# Designing a nanobody against a mitochondrial translocase subunit

The target is a mitochondrial import inner membrane translocase subunit from diatoms (Bacillariophyta), possibly a single domain of it.

Target sequence: MDASALASLTPEQKQAVMMQAQEQANQQVMTAMVESMTEKCFEKCAGVQGDRLDSKEQACLASCQDRFLDVRKAVQDSLEKRQGGM

Starting nanobody, numbered sequentially along its chain: QVQLVETGGGLVQPGGSLRLSCTASGFLSDDDIITWYRQAPGKQRELVAVIGLSIGLTNYTDSVRGRFTISRDNTKNMVYLQMNSLKPEDTAVYYCNVIASDSWGQGTQVTVSS

Every structure and binding effect described here is a computational prediction, not a measurement.

## CDR2 and CDR3 along the target's R67–V75 stretch

How do the binder replacements N59Y and I99M affect the bound state?

Result: The modelled bound state is destabilised, so the starting design remains the incumbent, the best so far. There, N59 in CDR2 rests against target V75, while I99 in CDR3 meets target R67, F68 and V71, with a backbone hydrogen bond to R67. The variant cannot be placed reliably, so its contacts are unknown.

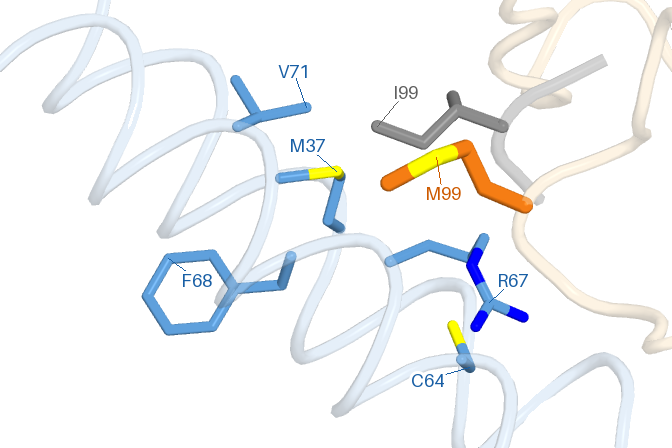
I99M with target M37, C64, R67, F68 and V71, showing the old side chain in gray, the new in orange and target residues in blue. Only one of the repeated predictions is pictured each time, with dashes for its possible hydrogen bonds; some don't hold up in repeat predictions, and the text doesn't count them.

Does N59W with I99M favour or disfavour binding?

Result: It disfavours predicted binding. Again no dependable pose emerges. The large ring at 59, the loss of isoleucine's branched shape, or both could be responsible.

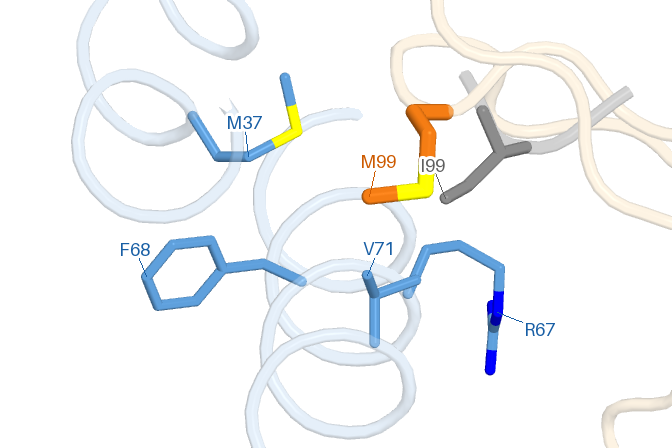
I99M beside target M37, R67, F68 and V71.

Do N97E, A100L and D102Q, all in CDR3, impair binding?

Result: Yes, predicted binding is severely impaired. In the incumbent, N97 grazes target R67, A100 touches target F68, and D102 meets target C60. The variant's placement is too uncertain to reveal which replacement matters.

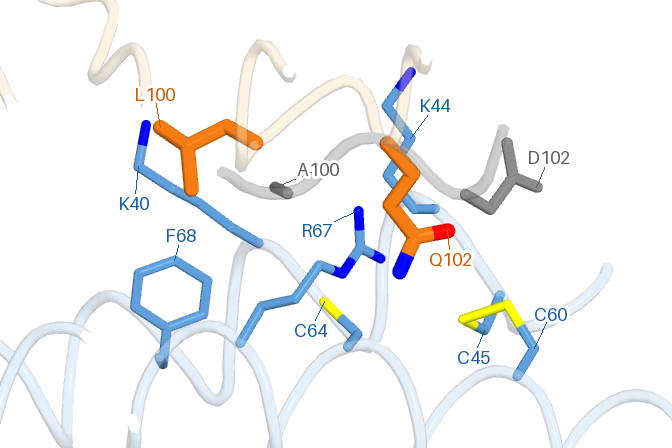
A100L and D102Q, overlaid on the earlier pose, near target C60, R67 and F68.

What do T35K, N59Y and D102R do to the bound state?

Result: The computed bound state is greatly destabilised. The original residues lie by target V71, V75 and C60 respectively. Added positive charge might be unwelcome near target R67, but no trustworthy pose confirms this.

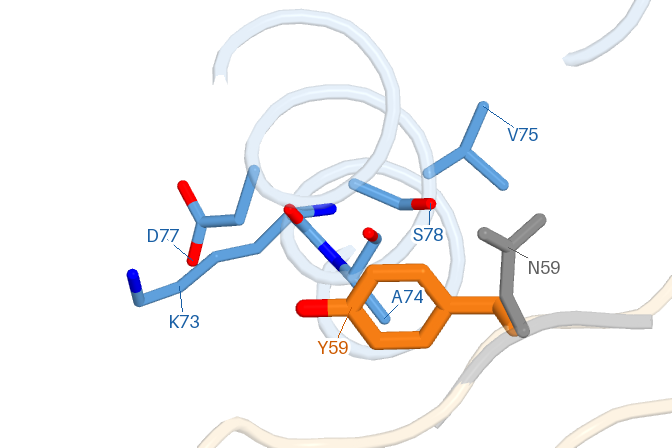
N59Y, overlaid on the earlier pose, near target A74, V75 and S78.

Is binding favoured or disfavoured by V50I and A100R?

Result: Predicted binding is strongly disfavoured. Binder V50 and A100 touch the hydrophobic target residues V71 and F68 respectively. Extra bulk or charge may fit poorly there, though the new geometry is unresolved.

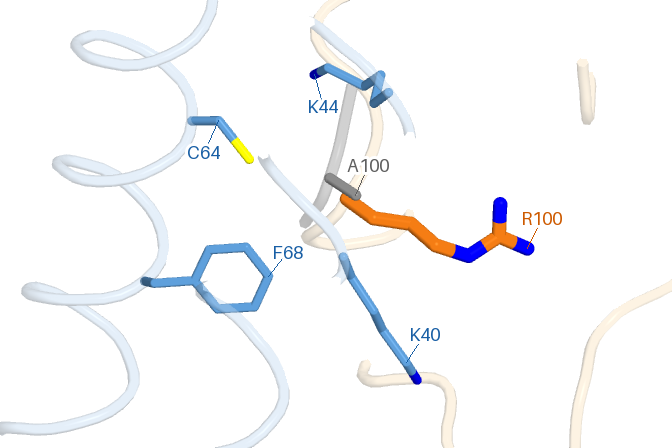
A100R with target K40, K44, C64 and F68.

Does combining N59L with S101Y impair binding?

Result: Yes, binding is expected to weaken. Binder N59 adjoins target V75, and S101 has a backbone hydrogen bond to target R67. Without a credible pose, the fate of either contact is unknown.

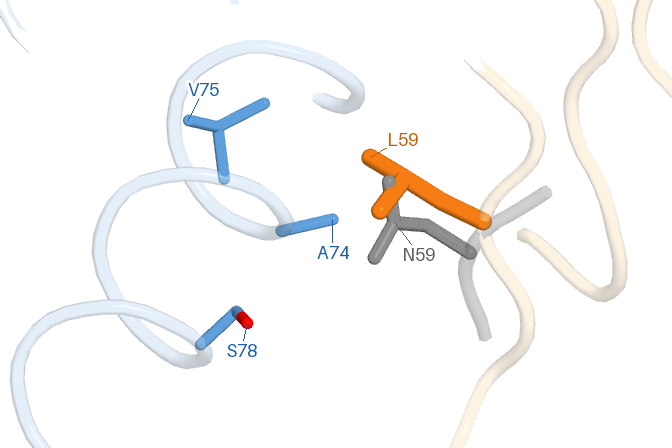
N59L beside target A74, V75 and S78.

## CDR1 and CDR3 around target K40 and F68

How would you characterise the impact of D31S, T35D and I99V?

Result: The modelled complex is destabilised. Serine cannot keep the salt bridge from binder D31 to target K40, aspartate adds charge near target V71, and valine shortens a hydrophobic contact. Any could contribute, and the variant's position is uncertain.

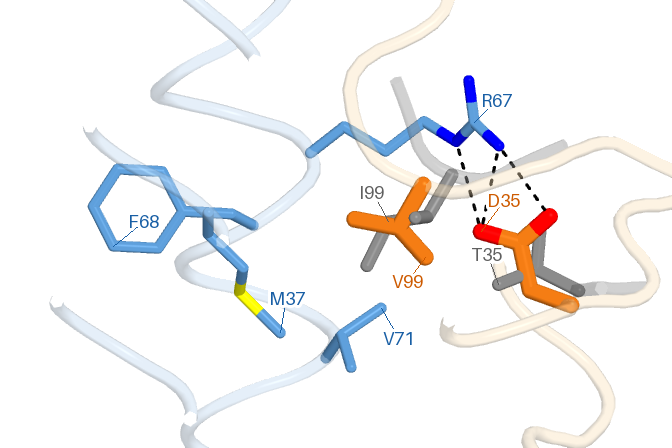
I99V and T35D with target M37, R67, F68 and V71.

Do N59P, A100G and S101D favour or disfavour binding?

Result: They do neither in the prediction, and the incumbent stays. P59 touches target A74 and V75, and D101 preserves the backbone bond to target R67. Binder positions 99 and 100 lose target F68, while D32 gains a salt bridge to target K40, so gains may offset losses.

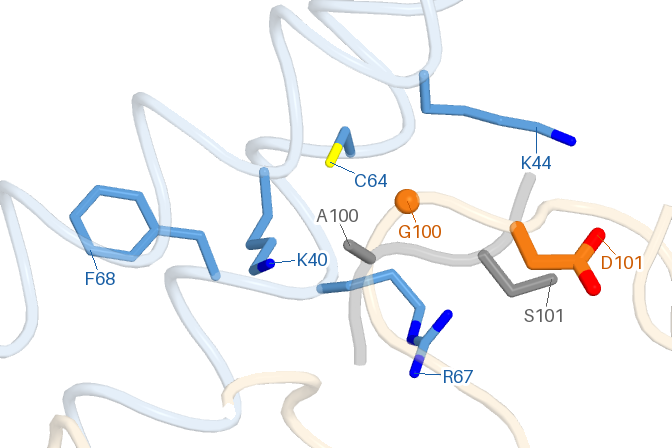
A100G and S101D with target K44, C64, R67 and F68.

Is binding impaired by A100Y and D102E?

Result: No, predicted binding is about the same, and neither is carried forward. Y100 leans on target K44 instead of F68, while E102 still meets target C60. The pose shifts, giving CDR2 contacts with target Q27 and M30 but separating I99 from target V71.

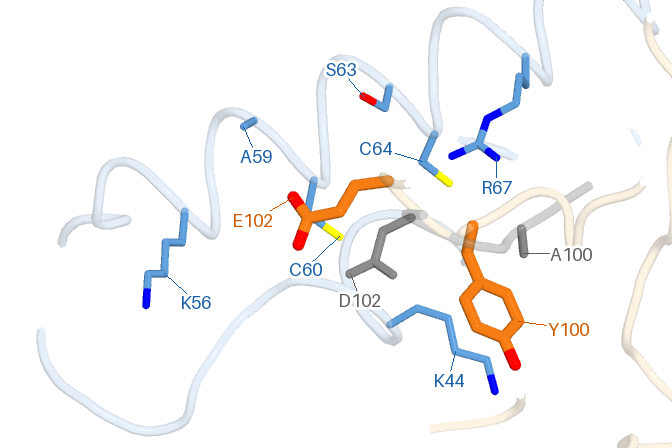
A100Y and D102E near target K44, C60, S63 and R67.

How does the bound state respond to I99F and A100W?

Result: It is predicted to be stabilised, and this variant becomes the incumbent. F99 gives up target V71 but keeps R67 and F68 and reaches M37, K40, C41 and C64. W100 lies against target K40 and K44. A phenyl ring spanning both target helices plausibly buries more hydrophobic surface, although neither replacement is tested alone.

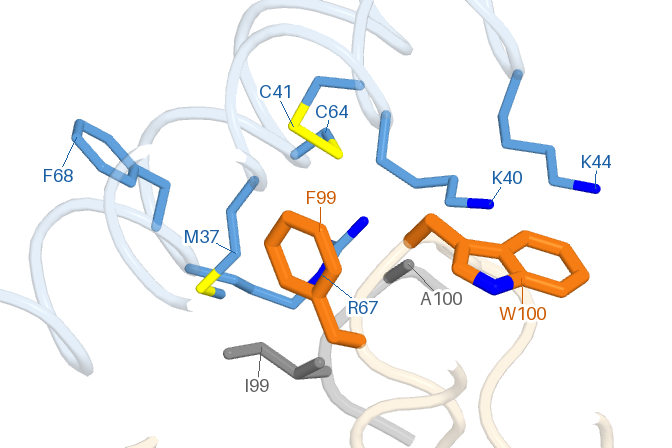
I99F and A100W among target M37, K40, K44, R67 and F68.

## The loops facing target V29–M37

Would I55W with S101H favour or disfavour binding?

Result: The pair disfavours computed binding. Binder position 55 trades target V29 for A32, M33 and S36, and H101 keeps the backbone bond to target R67. Losses elsewhere, including binder D31's salt bridge to target K40, may outweigh the broader contact.

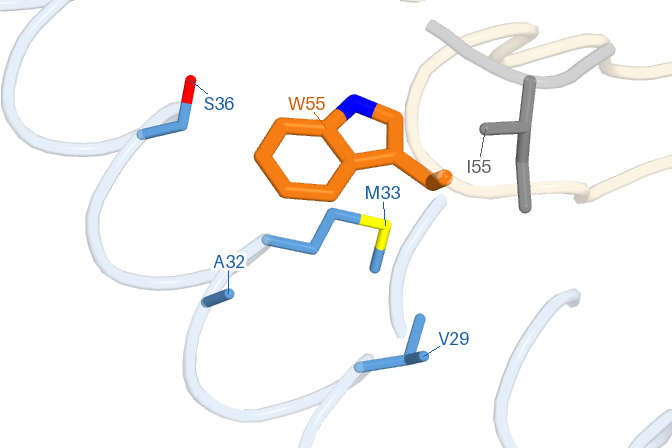
I55W near target V29, A32, M33 and S36, with the old binder overlaid on the new pose.

Do I33W and F99Q impair binding?

Result: Yes, modelled binding suffers. Binder I33 sits against target M33 and M37, where tryptophan may be too large, and polar glutamine seems a poor substitute for F99's ring. Both ideas remain tentative because the variant has no reliable placement.

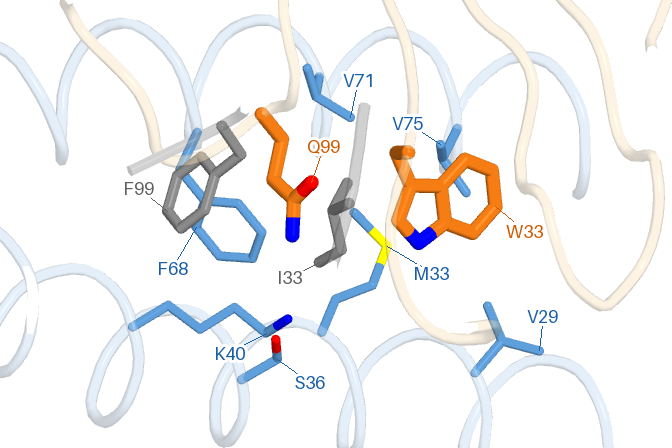
F99Q and I33W with target M33, K40, F68 and V71.

What is the impact of L57T and D102E on the bound state?

Result: The computed bound state is stabilised, and both replacements join the incumbent. The smaller T57 keeps target V29 and M30 and exchanges N26 for M33. E102 settles against target C60, which aspartate only brushed. F99 loses packing against target R67 and F68, so the contacts do not clearly explain the gain.

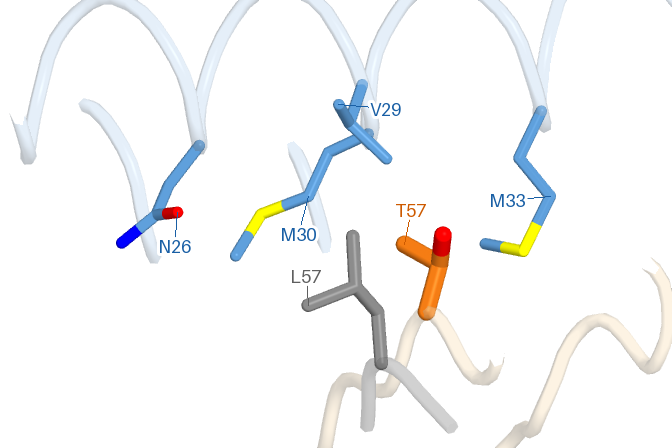
L57T beside target N26, V29, M30 and M33.

Do V50A and T57L work for or against binding?

Result: They strongly disfavour predicted binding. Binder V50 nestles against target M33 and V71, whereas alanine scarcely reaches V71. L57 retains target M30 and M33 but not V29. Alanine may leave a hydrophobic gap, though the reversal at 57 could share the blame.

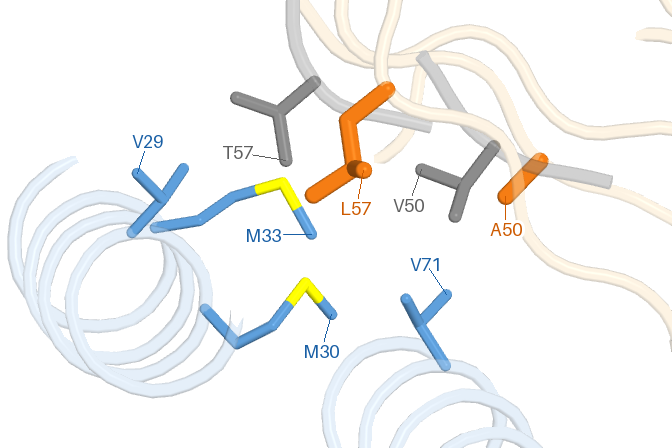
T57L and V50A with target V29, M30, M33 and V71.

Does the combination of I33L, W100A and E102D impair binding?

Result: No, it improves predicted binding and becomes the incumbent. L33 adds target V34 to M33 and M37. A100 touches target M37 instead of K40 and K44, and D102 now forms a hydrogen bond to target S63 and a salt bridge to R67. Binder D31 loses its bridge to target K40 but, with D32, closes around target M37. Together, the replacements may let the loops sit more snugly.

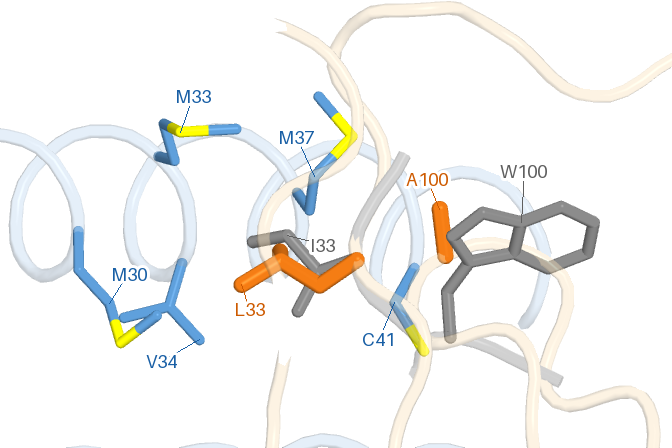
W100A and I33L near target M33, V34 and M37, with the old binder overlaid on the new pose.

## Polar contacts at target Q27, K44 and R67

How do N59F, N97V and D102E alter the bound state?

Result: The modelled complex is greatly destabilised. F59 touches more surface but forfeits hydrogen bonds to target Q27 and S78. V97 cannot make asparagine's hydrogen bond to target R67, and E102 leaves target S63 and R67 for A59 and C60. Added packing apparently fails to repay the lost polar bonds.

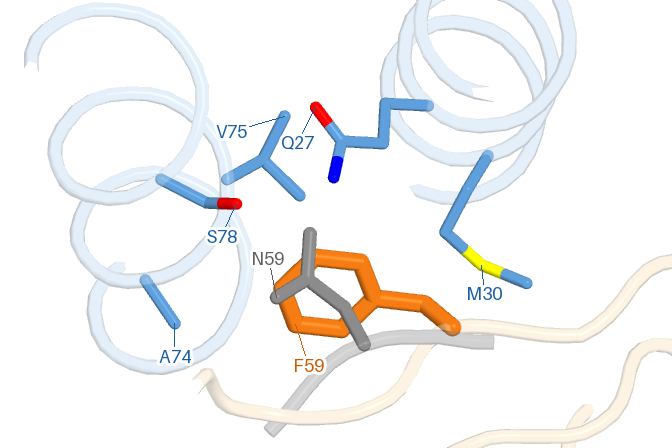
N59F among target Q27, M30, A74, V75 and S78.

Are D31Q, S101I and D102L favourable or unfavourable for binding?

Result: They are predicted to be highly unfavourable. Q31 only skims target M37, and position 101's backbone bond moves from target K44 to R67. L102 touches target C60, C64 and R67 but cannot supply aspartate's salt bridge or hydrogen bond, which may explain part of the decline.

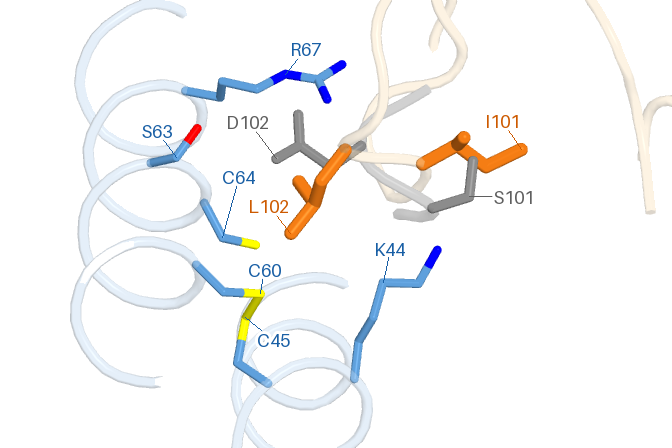
D102L and S101I with target K44, C60, S63 and R67.

Do L53Y and S101N impair binding?

Result: Yes, computed binding is much weaker. Binder L53 grazes target M33, while tyrosine finds no lasting partner, and N101 loses the backbone bond to target K44. Binder N97, F99 and A100 also lose contacts, suggesting a wider disturbance of CDR3.

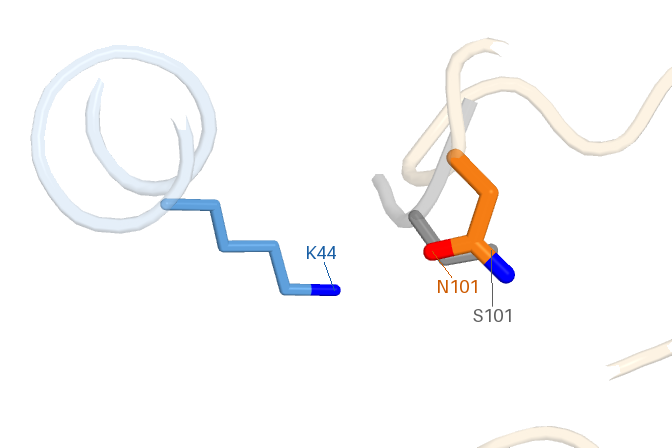
S101N beside target K44.

## The whole interface

The best design overall is the incumbent produced by I33L, W100A and E102D. Positions 100 and 102 have returned to their original residues, so it differs from the start by I33L, L57T and I99F. It is predicted to bind far better than the start, with moderate confidence in its interface.

Final sequence: QVQLVETGGGLVQPGGSLRLSCTASGFLSDDDLITWYRQAPGKQRELVAVIGLSIGTTNYTDSVRGRFTISRDNTKNMVYLQMNSLKPEDTAVYYCNVFASDSWGQGTQVTVSS

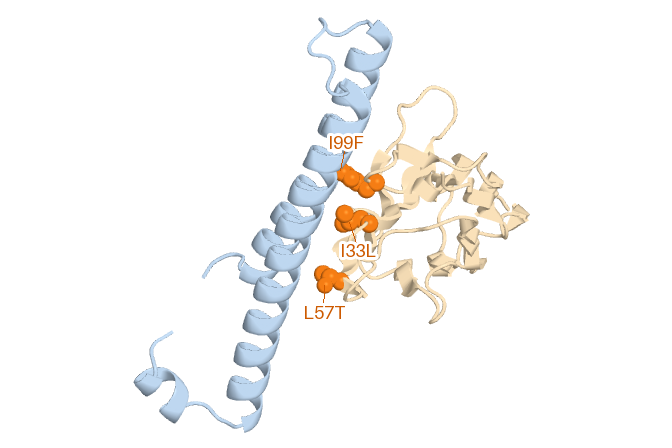
The final complex, with the target pale blue, the binder pale orange and side chains differing from the start as orange spheres.

Because replacements are always tested in groups, each position's preference is an inference. The predictions favour a hydrophobic centre on the binder: phenylalanine at 99 against target V34, M37, T38 and F68, leucine at 33 against target M33, V34 and M37, and valine at 50 between target M30 and V71. Compact threonine suits 57, and alanine suffices at 100.

Around that centre, they favour short polar side chains. Binder N59 bonds to target Q27 and S78, N97 and D102 engage target R67, and S101 has a backbone bond to target K44. Aspartate's advantage at 102 depends on context, since glutamate also appears in an improved variant. Binder framework residues Y37, L47 and W104, never varied, cover target R67, D70 and V71.

The predictions discourage combinations that put aromatic rings at binder position 59, bulky residues at 101 or arginine at 100 or 102, as well as those that shrink V50, make 99 polar or remove the polar partners of target R67.